Worked problems on a three-helix minibinder and its DUF4864 target

The target is a DUF4864 domain-containing protein from Actinomycetota, and the sequence used here may be one domain of it. Its name marks it as a family whose function is not established.

Target sequence: MKLKKLISTCLALVLLSACSTSSPFKSLTAGACSGEQKQLVDDHISSQISAISKQDWPLAYSFAAKSFQDSIDLTSFEVIITDSYSFLIDNQGITFGGCEIKEDKIFQEVTVNSSNGKIDLSYRLSTVDEKLGVEAANLAEQSTALTT

The binder is a 66-residue minibinder built from three helices.

Starting binder sequence: NELKKRIAKFLRMMEKIQKKLKEENGDDGGDDEEAYRKLLKKALKILDHFGFQAEEMKEYILSLLN

Modelled complex:
Amino acid sequence: MKLKKLISTCLALVLLSACSTSSPFKSLTAGACSGEQKQLVDDHISSQISAISKQDWPLAYSFAAKSFQDSIDLTSFEVIITDSYSFLIDNQGITFGGCEIKEDKIFQEVTVNSSNGKIDLSYRLSTVDEKLGVEAANLAEQSTALTT
Amino acid sequence: NELKKRIAKFLRMMEKIQKKLKEENGDDGGDDEEAYRKLLKKALKILDHFGFQAEEMKEYILSLLN
């Protein structure tokens, strides 16, 4: 009984895939995010919003970038979310749009479903020390950005 | 008019923050004008992290500091 040469060919292809480079955030190239970058960004945002929905403010705050935490303490963060971003607490799911890198920051479009409709956000993330952190979450201008 | 509504809502939120921080840290008895200026500076920092098209709100707040 002879071994099939086709098995050896498949193994060689797998080895080529294993030559991946280092951390996906070590250097940022302007333009569209890679699929790996987008997946990690989306997972990071999802985890923060999940913590917000559970009102676990220390956990939700831990996803923020150092630049955010230097400007906004935990108490202020809780008040801002409960007063102006309460649709994150009571969200009925989120969807992710485009992911773009510019000026060494990552911008991820997020749509939040709520009982009162959809809210569009632009998240800005930093990658200081190759670590994702939420630096900003800006409401999209519905009348201007969406053209109806 | 819509900008005025957004500013009023934002400033009400800033007052909630100031009240809650005072409850946590105690009243330090500072000068009212200094406290107001400190609140406006905090508001500018918050707008860097929250608020689409915050430029008009930042310009308004900066005008109050001058």
């Amino acid at each position: 009984m002879k071994l099939k040469k086709l098995i050896s060919t498949c193994l060689a292809l797998v080895l080529l895939s294993a030559c991946s480079t280092s951390s996906p955030f070590k250097s940022l190239t302007a333009g569209a995010c890679s699929g790996e970058q987008k997946q990690l960004v989306d997972d990071h945002i999802s985890s923060q919003i999940s913590a917000i929905s559970k009102q676990d403010w220390p956990l939700a705050y831990s996803f923020a970038a150092k630049s955010f935490q230097d400007s906004i303490d935990l108490t202020s963060f809780e008040v801002i979310i409960t007063d102006s971003y309460s649709f994150l607490i009571d969200n009925q799911g989120i969807t992710f749009g485009g992911c773009e890198i510019k000026e060494d920051k990552i911008f991820q479009e997020v749509t939040v479903n709520s009982s009162n409709g959809k809210i569009d956000l632009s998240y800005r993330l930093s990658t200081v020390d190759e670590k994702l952190g939420v630096e900003a979450a800006n409401l999209a201008e519905q009348s201007t950005a969406l053209t109806t | 008019n819509e900008l005025k509504k957004r500013i009023a809502k934002f400033l009400r939120m800033m007052e909630k923050i100031q009240k809650k921080l005072k409850e946590e840290n105690g009243d330090d008895g500072g000068d009212d004008e200094e406290a107001y200026r400190k609140l406006l500076k905090k508001a500018l920092k918050i707008l860097d992290h929250f608020g689409f098209q915050a430029e008009e709100m930042k310009e308004y707040i900066l005008s109050l500091l001058n």

The site on the target is mostly helical, running from Ser67 to Tyr85, with a strand portion at Arg124 and Glu135 to Asn138. It mixes greasy side chains (Phe68, Ile72, Val79, Ile80, Ile81, Tyr85) with acidic ones (Asp73, Glu78, Asp83). The binder meets it with one face of helix 1, the end of helix 2 and the loop that follows. Every structure and every verdict below is computed by a model; nothing has been measured. Each mutant is built on the working design, meaning the best one so far, and replaces it only if it ranks better.

The first mutant carries arginine 12 to valine, lysine 16 to glutamate and phenylalanine 50 to tryptophan. Arg12, in helix 1, has no steady target contact. Lys16, also in helix 1, forms a salt bridge with the target's Asp83. Phe50, in the loop after helix 2, packs on Phe68, Ile72, Ile80, Ile81 and Tyr85. How does the mutant compare with the starting design?

Prediction: it ranks worse, and the starting design stays. Glu16 now leans on Val79 with its negative charge close to Asp83, while Trp50 makes only slight contact with Ile80, Ser84, Tyr85 and Asn138. A likely reason is the swap of an attraction for a repulsion at position 16, though the loss at position 50 may share the blame.

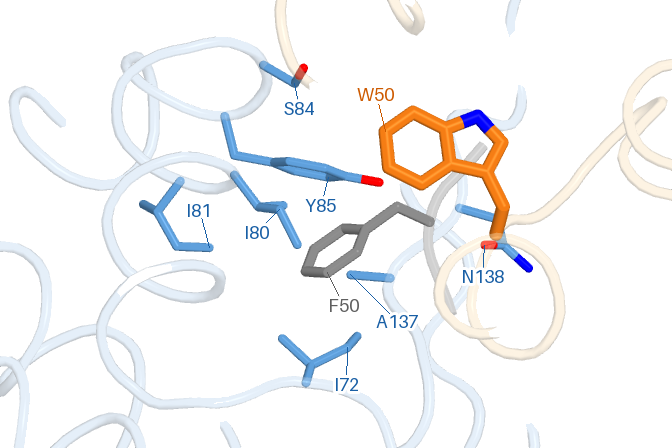
Phenylalanine 50 to tryptophan, old side chain gray and new one orange, near the target's Ile72, Ile80, Ile81, Ser84, Tyr85, Ala137 and Asn138 in blue. Only one of the repeated predictions is pictured each time, with dashes for its possible hydrogen bonds; the text goes by what most predictions agree on, which may be fewer bonds.

The next mutant changes leucine 3 to glutamate, arginine 6 to glutamate and isoleucine 7 to arginine. All three sit near the start of helix 1, and none has a steady contact with the target. Can such mutations matter?

Prediction: the mutant outperforms the starting design in silico and becomes the working design. The new side chains touch nothing on the target either. Elsewhere, the binder's Phe52 now packs on Ser84 and Tyr85 and gives up Glu141. The contacts don't show how the three mutations would cause this.

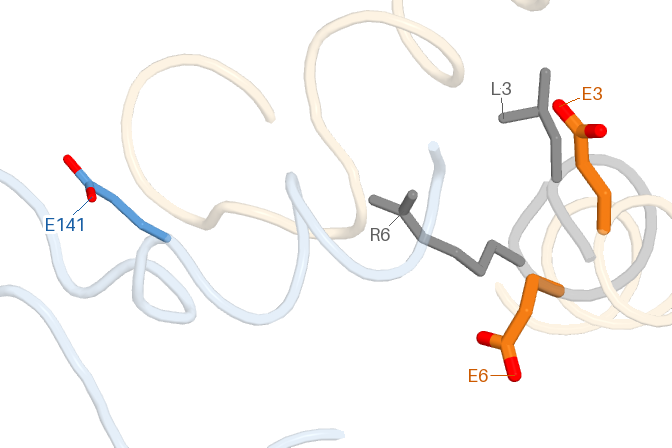
Leucine 3 to glutamate and arginine 6 to glutamate, with the target's Glu141 drawn.

Now take leucine 21 to arginine, glutamate 24 to histidine and phenylalanine 50 to isoleucine. Leu21 and Glu24, both in helix 1, pack on the target's Thr75, and Glu24 also hydrogen-bonds to it. Phe50 sits among Phe68, Ile72, Ile80, Ile81 and Tyr85. What becomes of the interface?

Prediction: the modelled interaction gets much weaker, and the working design is kept. Arg21 and His24 hold no steady contact, and Ile50 keeps only Ile80 and Tyr85. The binder's His49 also loses its packing on Ser71 and its backbone pairing with Ala137. Isoleucine is smaller than phenylalanine and not aromatic, so it probably fills the greasy patch less well, but the three mutations are not separated.

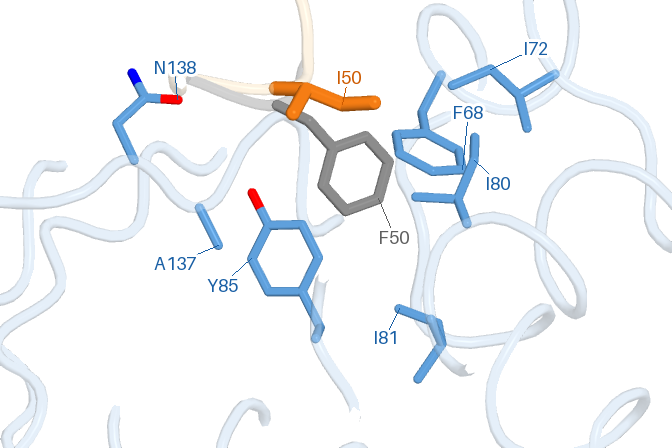
Phenylalanine 50 to isoleucine, near the target's Phe68, Ile72, Ile80, Ile81, Tyr85, Ala137 and Asn138.

Another mutant has isoleucine 17 to arginine, leucine 21 to phenylalanine and histidine 49 to glutamine. Ile17, in helix 1, packs on Ser76, Val79 and Ile80, and Leu21 on Thr75. His49, near the end of helix 2, packs on Phe68, Ser71 and Ile72; its side chain hydrogen-bonds to Ser71 and to the backbone of Glu135, and its own backbone pairs with that of Ala137. Does the binder tolerate all three?

Prediction: it is inferior by a wide margin, and the working design stands. The model cannot place this mutant with confidence, so no new contacts can be read. Putting a charged arginine where Ile17 meets Val79 and Ile80 is a plausible cause, not an isolated one.

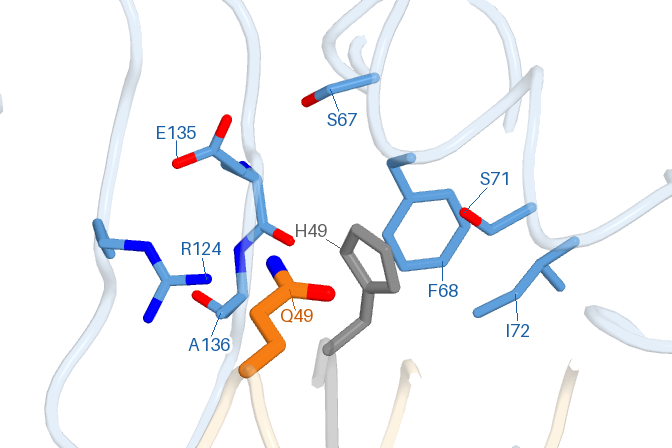
Histidine 49 to glutamine, laid onto the earlier design's pose, near the target's Ser67, Phe68, Ser71, Ile72, Arg124, Glu135 and Ala136.

Consider lysine 4 to glutamate, lysine 5 to arginine and alanine 8 to lysine. These lie in the first turns of helix 1, without steady target contacts. Better, worse or neither?

Prediction: neither; the mutant ranks about level with the working design, which is retained. The new residues make no steady contacts, though the binder's Lys45 gains packing on Ser71. With the altered side chains away from the target, a small effect is unsurprising.

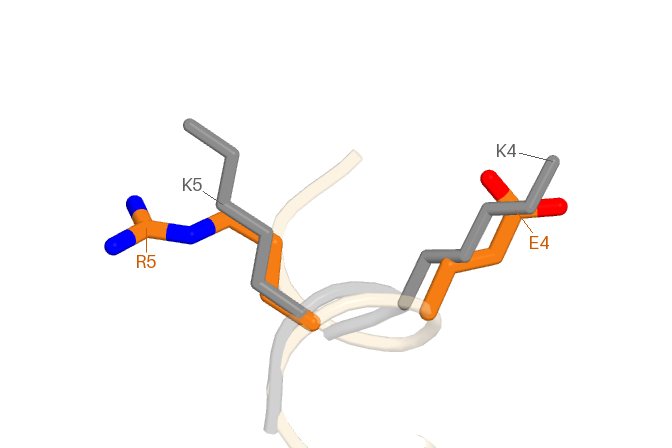
Lysine 4 to glutamate and lysine 5 to arginine, with no target residue close enough to be drawn.

Here the mutations are leucine 21 to aspartate, glutamate 24 to tyrosine and phenylalanine 50 to tryptophan. Leu21 packs on Thr75, Glu24 packs on and hydrogen-bonds to the same threonine, and Phe50 fills the patch from Phe68 to Tyr85. Do new polar contacts make up for what is replaced?

Prediction: they do not; the mutant is expected to bind more weakly, and the working design remains. Asp21 packs on and hydrogen-bonds to Thr75 but sits near the like-charged Asp73. Tyr24 packs on Thr75 and hydrogen-bonds to Glu78. Trp50 keeps only Ile80, the binder shifts, and Ile17 and Ile46 both lose Ile80. The bulkier tryptophan may not fit where phenylalanine did, though the other two mutations could also contribute.

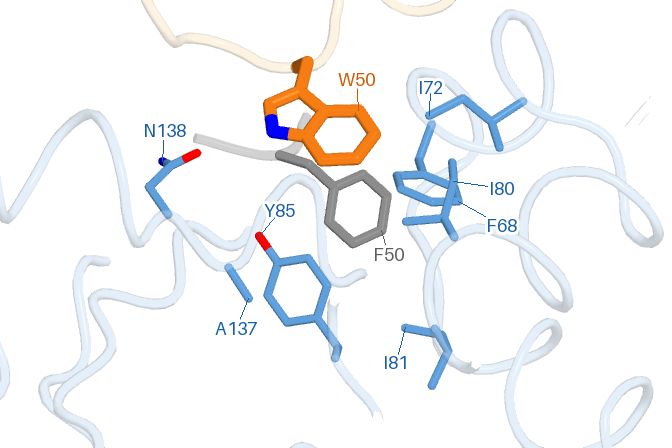
Phenylalanine 50 to tryptophan, near the target's Phe68, Ile72, Ile80, Ile81, Tyr85, Ala137 and Asn138.

What if methionine 13 goes to phenylalanine, leucine 21 to methionine and aspartate 48 to histidine? Met13, in helix 1, packs on Ile80 and Asp83; Leu21 packs on Thr75; Asp48, in helix 2, hydrogen-bonds to Arg124 through its backbone.

Prediction: this mutant ranks far worse, so the working design carries on. No reliable placement emerges, and the new contacts are unknown. Phenylalanine's rigid ring may suit the spot beside Ile80 less than flexible methionine, but nothing here singles it out.

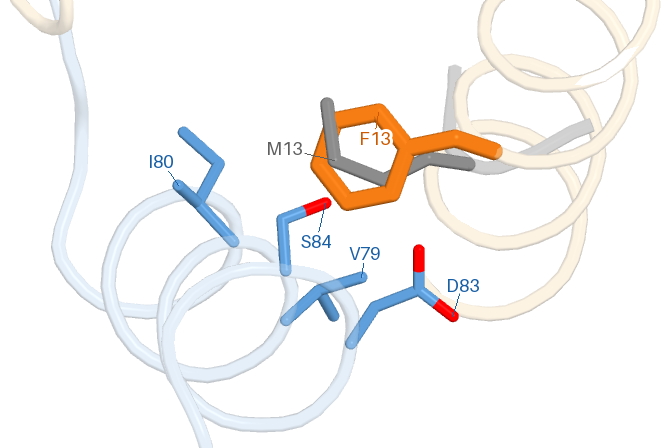
Methionine 13 to phenylalanine, near the target's Val79, Ile80, Asp83 and Ser84.

A further mutant combines leucine 21 to arginine, aspartate 48 to valine and phenylalanine 50 to leucine. The residues replaced pack on Thr75, reach Arg124 by a backbone hydrogen bond, and pack on Phe68, Ile72, Ile80, Ile81 and Tyr85, respectively. Is leucine, still greasy, enough at position 50?

Prediction: the mutant underperforms heavily in silico, and the working design is unchanged. Its pose is too uncertain to read. Leucine lacks the aromatic ring, which may matter, but the mutations at positions 21 and 48 cloud the answer.

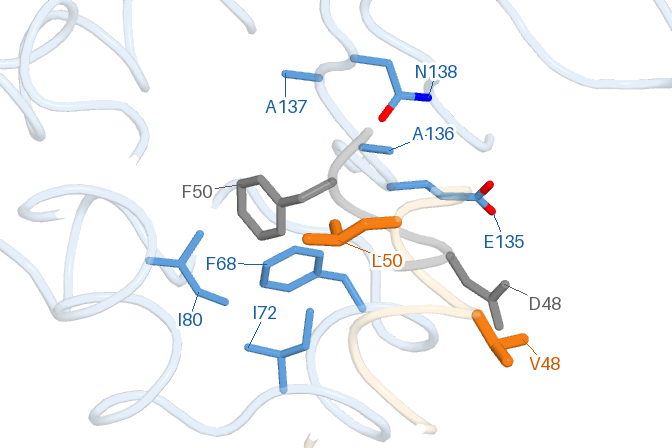
Phenylalanine 50 to leucine and aspartate 48 to valine, near the target's Phe68, Ile72, Ile80, Glu135, Ala136, Ala137 and Asn138.

Next come methionine 13 to isoleucine, lysine 42 to methionine and phenylalanine 52 to leucine. Met13 packs on Ile80 and Asp83, Lys42 in helix 2 forms a salt bridge with Asp73, and Phe52 in the loop packs on Ser84 and Tyr85. What is the combined effect?

Prediction: a large loss in modelled binding, with the working design kept. Again the model commits to no placement. Methionine 42 cannot carry the positive charge that pairs with Asp73, a probable part of the cost.

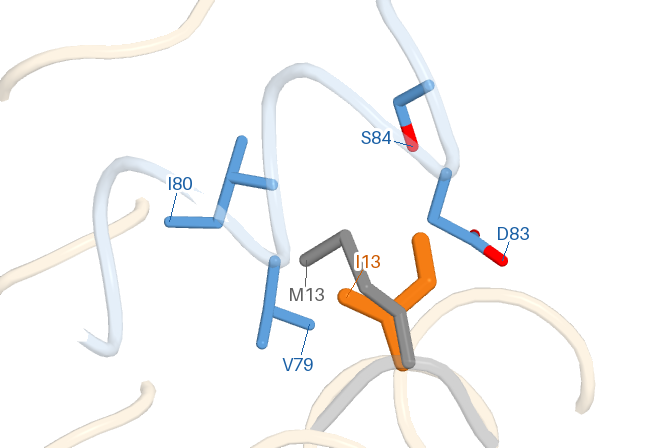
Methionine 13 to isoleucine, near the target's Val79, Ile80, Asp83 and Ser84.

Suppose leucine 21 becomes valine while phenylalanine 50 and phenylalanine 52 both become leucine. Leu21 packs on Thr75, Phe50 on the patch from Phe68 to Tyr85, and Phe52 on Ser84 and Tyr85. Can three greasy replacements hold the site?

Prediction: the mutant is far inferior by the score, and the working design stays in place. Val21 and Leu52 have no steady contacts, and Leu50 just grazes Tyr85 and Asn138. Lys42 gains a hydrogen bond to Ser76, yet His49 loses Ser71 and its backbone pairing with Ala137. Smaller side chains without rings likely leave the patch poorly covered.

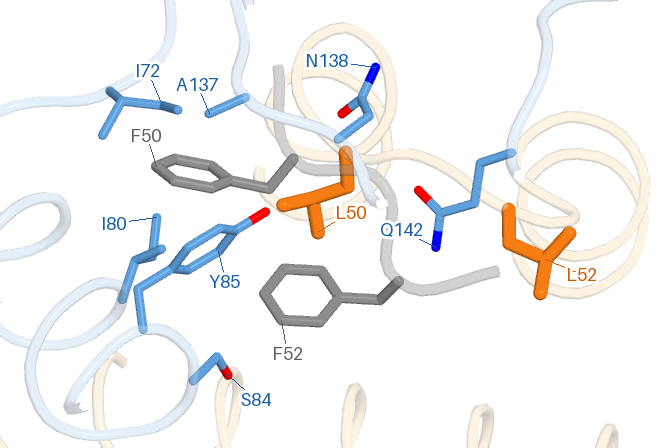
Phenylalanine 50 to leucine and phenylalanine 52 to leucine, near the target's Ile72, Ile80, Ser84, Tyr85, Ala137, Asn138 and Gln142.

This one has glutamate 6 to arginine, leucine 21 to lysine and aspartate 48 to serine. Glu6 touches nothing steadily, Leu21 packs on Thr75, and Asp48 hydrogen-bonds to Arg124 through its backbone. Will a lysine near Asp73 help?

Prediction: the mutant ranks worse, and the working design holds. Lys21 does form a salt bridge with Asp73 and still packs on Thr75, and Ser48 keeps the backbone bond to Arg124. The listed contacts therefore don't explain the drop.

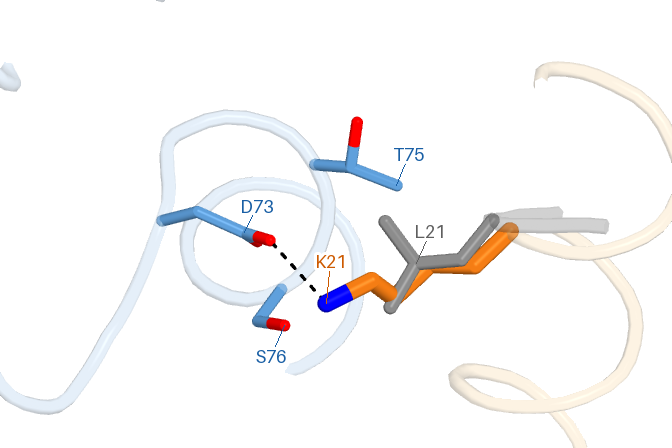
Leucine 21 to lysine, near the target's Asp73, Thr75 and Ser76.

Try isoleucine 46 to phenylalanine, histidine 49 to tryptophan and phenylalanine 50 to alanine. Ile46, in helix 2, packs on Ile72 and Ile80. His49 packs on Phe68, Ser71 and Ile72 and hydrogen-bonds to Ser71, Glu135 and Ala137. Phe50 covers the neighboring greasy patch. Can bulk be moved from one position to another?

Prediction: the modelled interaction weakens greatly, and the working design is retained. No trustworthy pose is found. Alanine is far too small to replace phenylalanine's contacts, a likely contributor alongside the two larger residues.

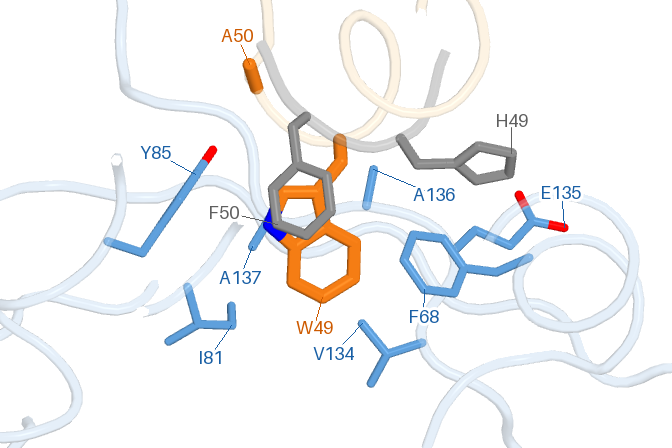
Histidine 49 to tryptophan and phenylalanine 50 to alanine, near the target's Phe68, Ile81, Tyr85, Val134, Glu135, Ala136 and Ala137.

Now lysine 5 to arginine and alanine 8 to lysine return, without the change at position 4 and with glutamine 53 to glycine added. Gln53 is in the loop and, like the other two, has no steady target contact. Does this version differ from the earlier one?

Prediction: it is superior by the score and becomes the new working design. The contacts stay as they were, so they offer no explanation. The earlier, level mutant differs both in having glutamate 4 and in lacking glycine 53, so neither difference can be credited alone.

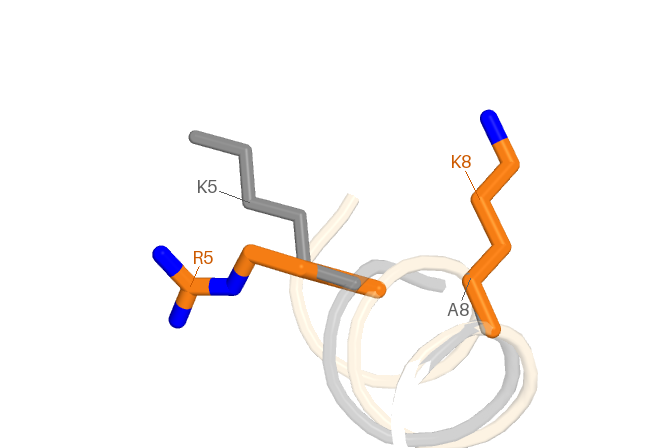
Lysine 5 to arginine and alanine 8 to lysine, with no target residue close enough to be drawn.

On this new base, lysine 4 goes to glutamate, lysine 22 to arginine and leucine 47 to methionine. Lys4 and Lys22 are in helix 1 and Leu47 in helix 2; none steadily touches the target. Are they free to change?

Prediction: not as a set, since the mutant is predicted to bind more weakly and the working design stays. No target contact is gained or lost, so the cause is not visible at the interface.

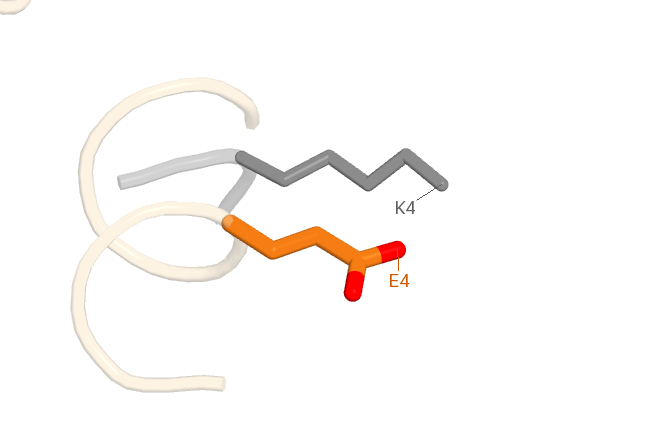
Lysine 4 to glutamate, with no target residue close enough to be drawn.

The following mutant pairs lysine 4 to glutamate with isoleucine 46 to valine and methionine 57 to phenylalanine. Lys4 and Met57, the latter in helix 3, lack steady target contacts, while Ile46 packs on Ile72 and Ile80. How much can so mild a change at position 46 cost?

Prediction: the mutant ranks far worse, and the working design survives. Val46 still packs on both isoleucines. It is smaller and may fill the space less fully, but the contacts do not account for so large a drop, and the other mutations may be involved.

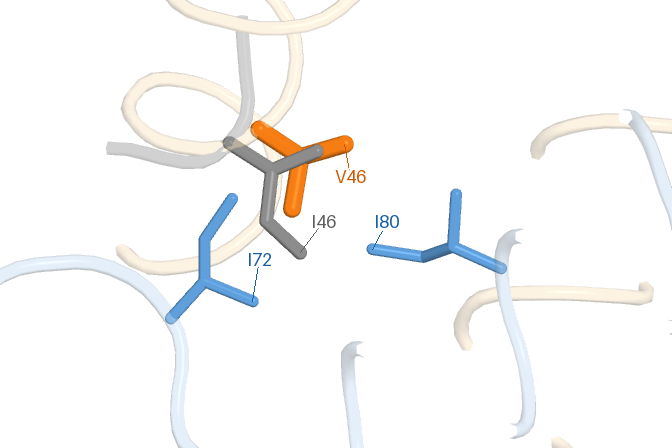
Isoleucine 46 to valine, near the target's Ile72 and Ile80.

Finally, lysine 20 goes to glutamate, isoleucine 46 to histidine and phenylalanine 50 to methionine. Lys20, in helix 1, packs on Thr75 and Val79; Ile46 packs on Ile72 and Ile80; Phe50 packs on the patch from Phe68 to Tyr85. Does the interface survive?

Prediction: it appears not to; the mutant is far inferior in silico, and the working design is left as it was. The model gives no dependable placement. A polar histidine is a poor match for Ile72 and Ile80, which may account for part of the loss.

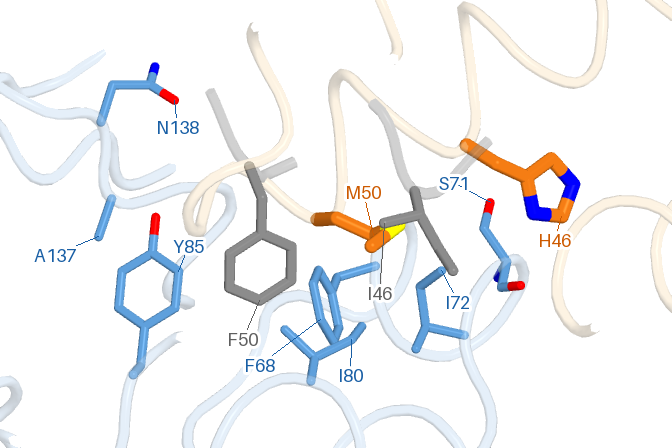
Phenylalanine 50 to methionine and isoleucine 46 to histidine, near the target's Phe68, Ser71, Ile72, Ile80, Tyr85, Ala137 and Asn138.

The overall best is therefore the mutant with arginine 5, lysine 8 and glycine 53, built on glutamate 3, glutamate 6 and arginine 7. It ranks far better than the starting design, and its interface is modelled with confidence; whether it binds in reality is unknown.

Final binder sequence: NEEKRERKKFLRMMEKIQKKLKEENGDDGGDDEEAYRKLLKKALKILDHFGFGAEEMKEYILSLLN

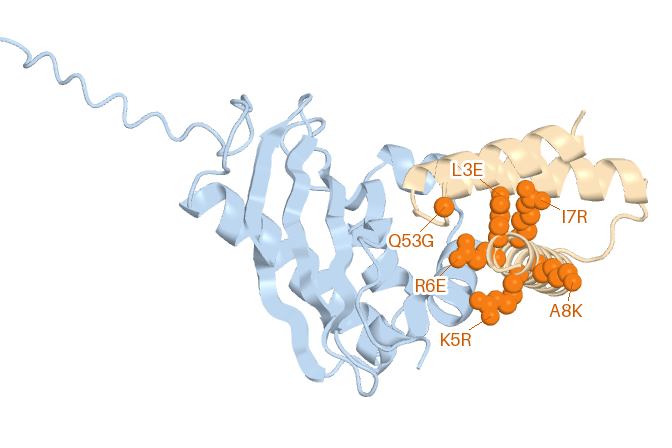
The whole final complex, target pale blue and binder pale orange, with the side chains that differ from the start as orange spheres.

What does this target want from a binder? The predictions favor an aromatic phenylalanine at position 50, set among Phe68, Ile72, Ile80, Ile81 and Tyr85: tryptophan, isoleucine, leucine, alanine and methionine all appear only in mutants that lose, though always in company. They also favor phenylalanine at 52 against Ser84 and Tyr85, and greasy residues at 13, 17 and 46 around Ile80, with methionine 13 and isoleucine 46 kept as they are. Leucine 21 is best left alone beside Thr75, since even a lysine that pairs with Asp73 comes with a worse rank. Histidine 49, which both packs and hydrogen-bonds, is likewise worth keeping.

Around the acidic residues, the predictions favor positive charge: lysine 16 facing Asp83 and lysine 42 facing Asp73. Negative charge near them is best avoided. Both gains come from mutations that never touch the target, at positions 3, 6 and 7 and then at 5, 8 and 53, so residues outside the interface deserve attention too. They are not all free to change, however: glutamate 4 never appears in a mutant that improves. Because mutations are made in groups, each of these lessons is a lean, not a proof.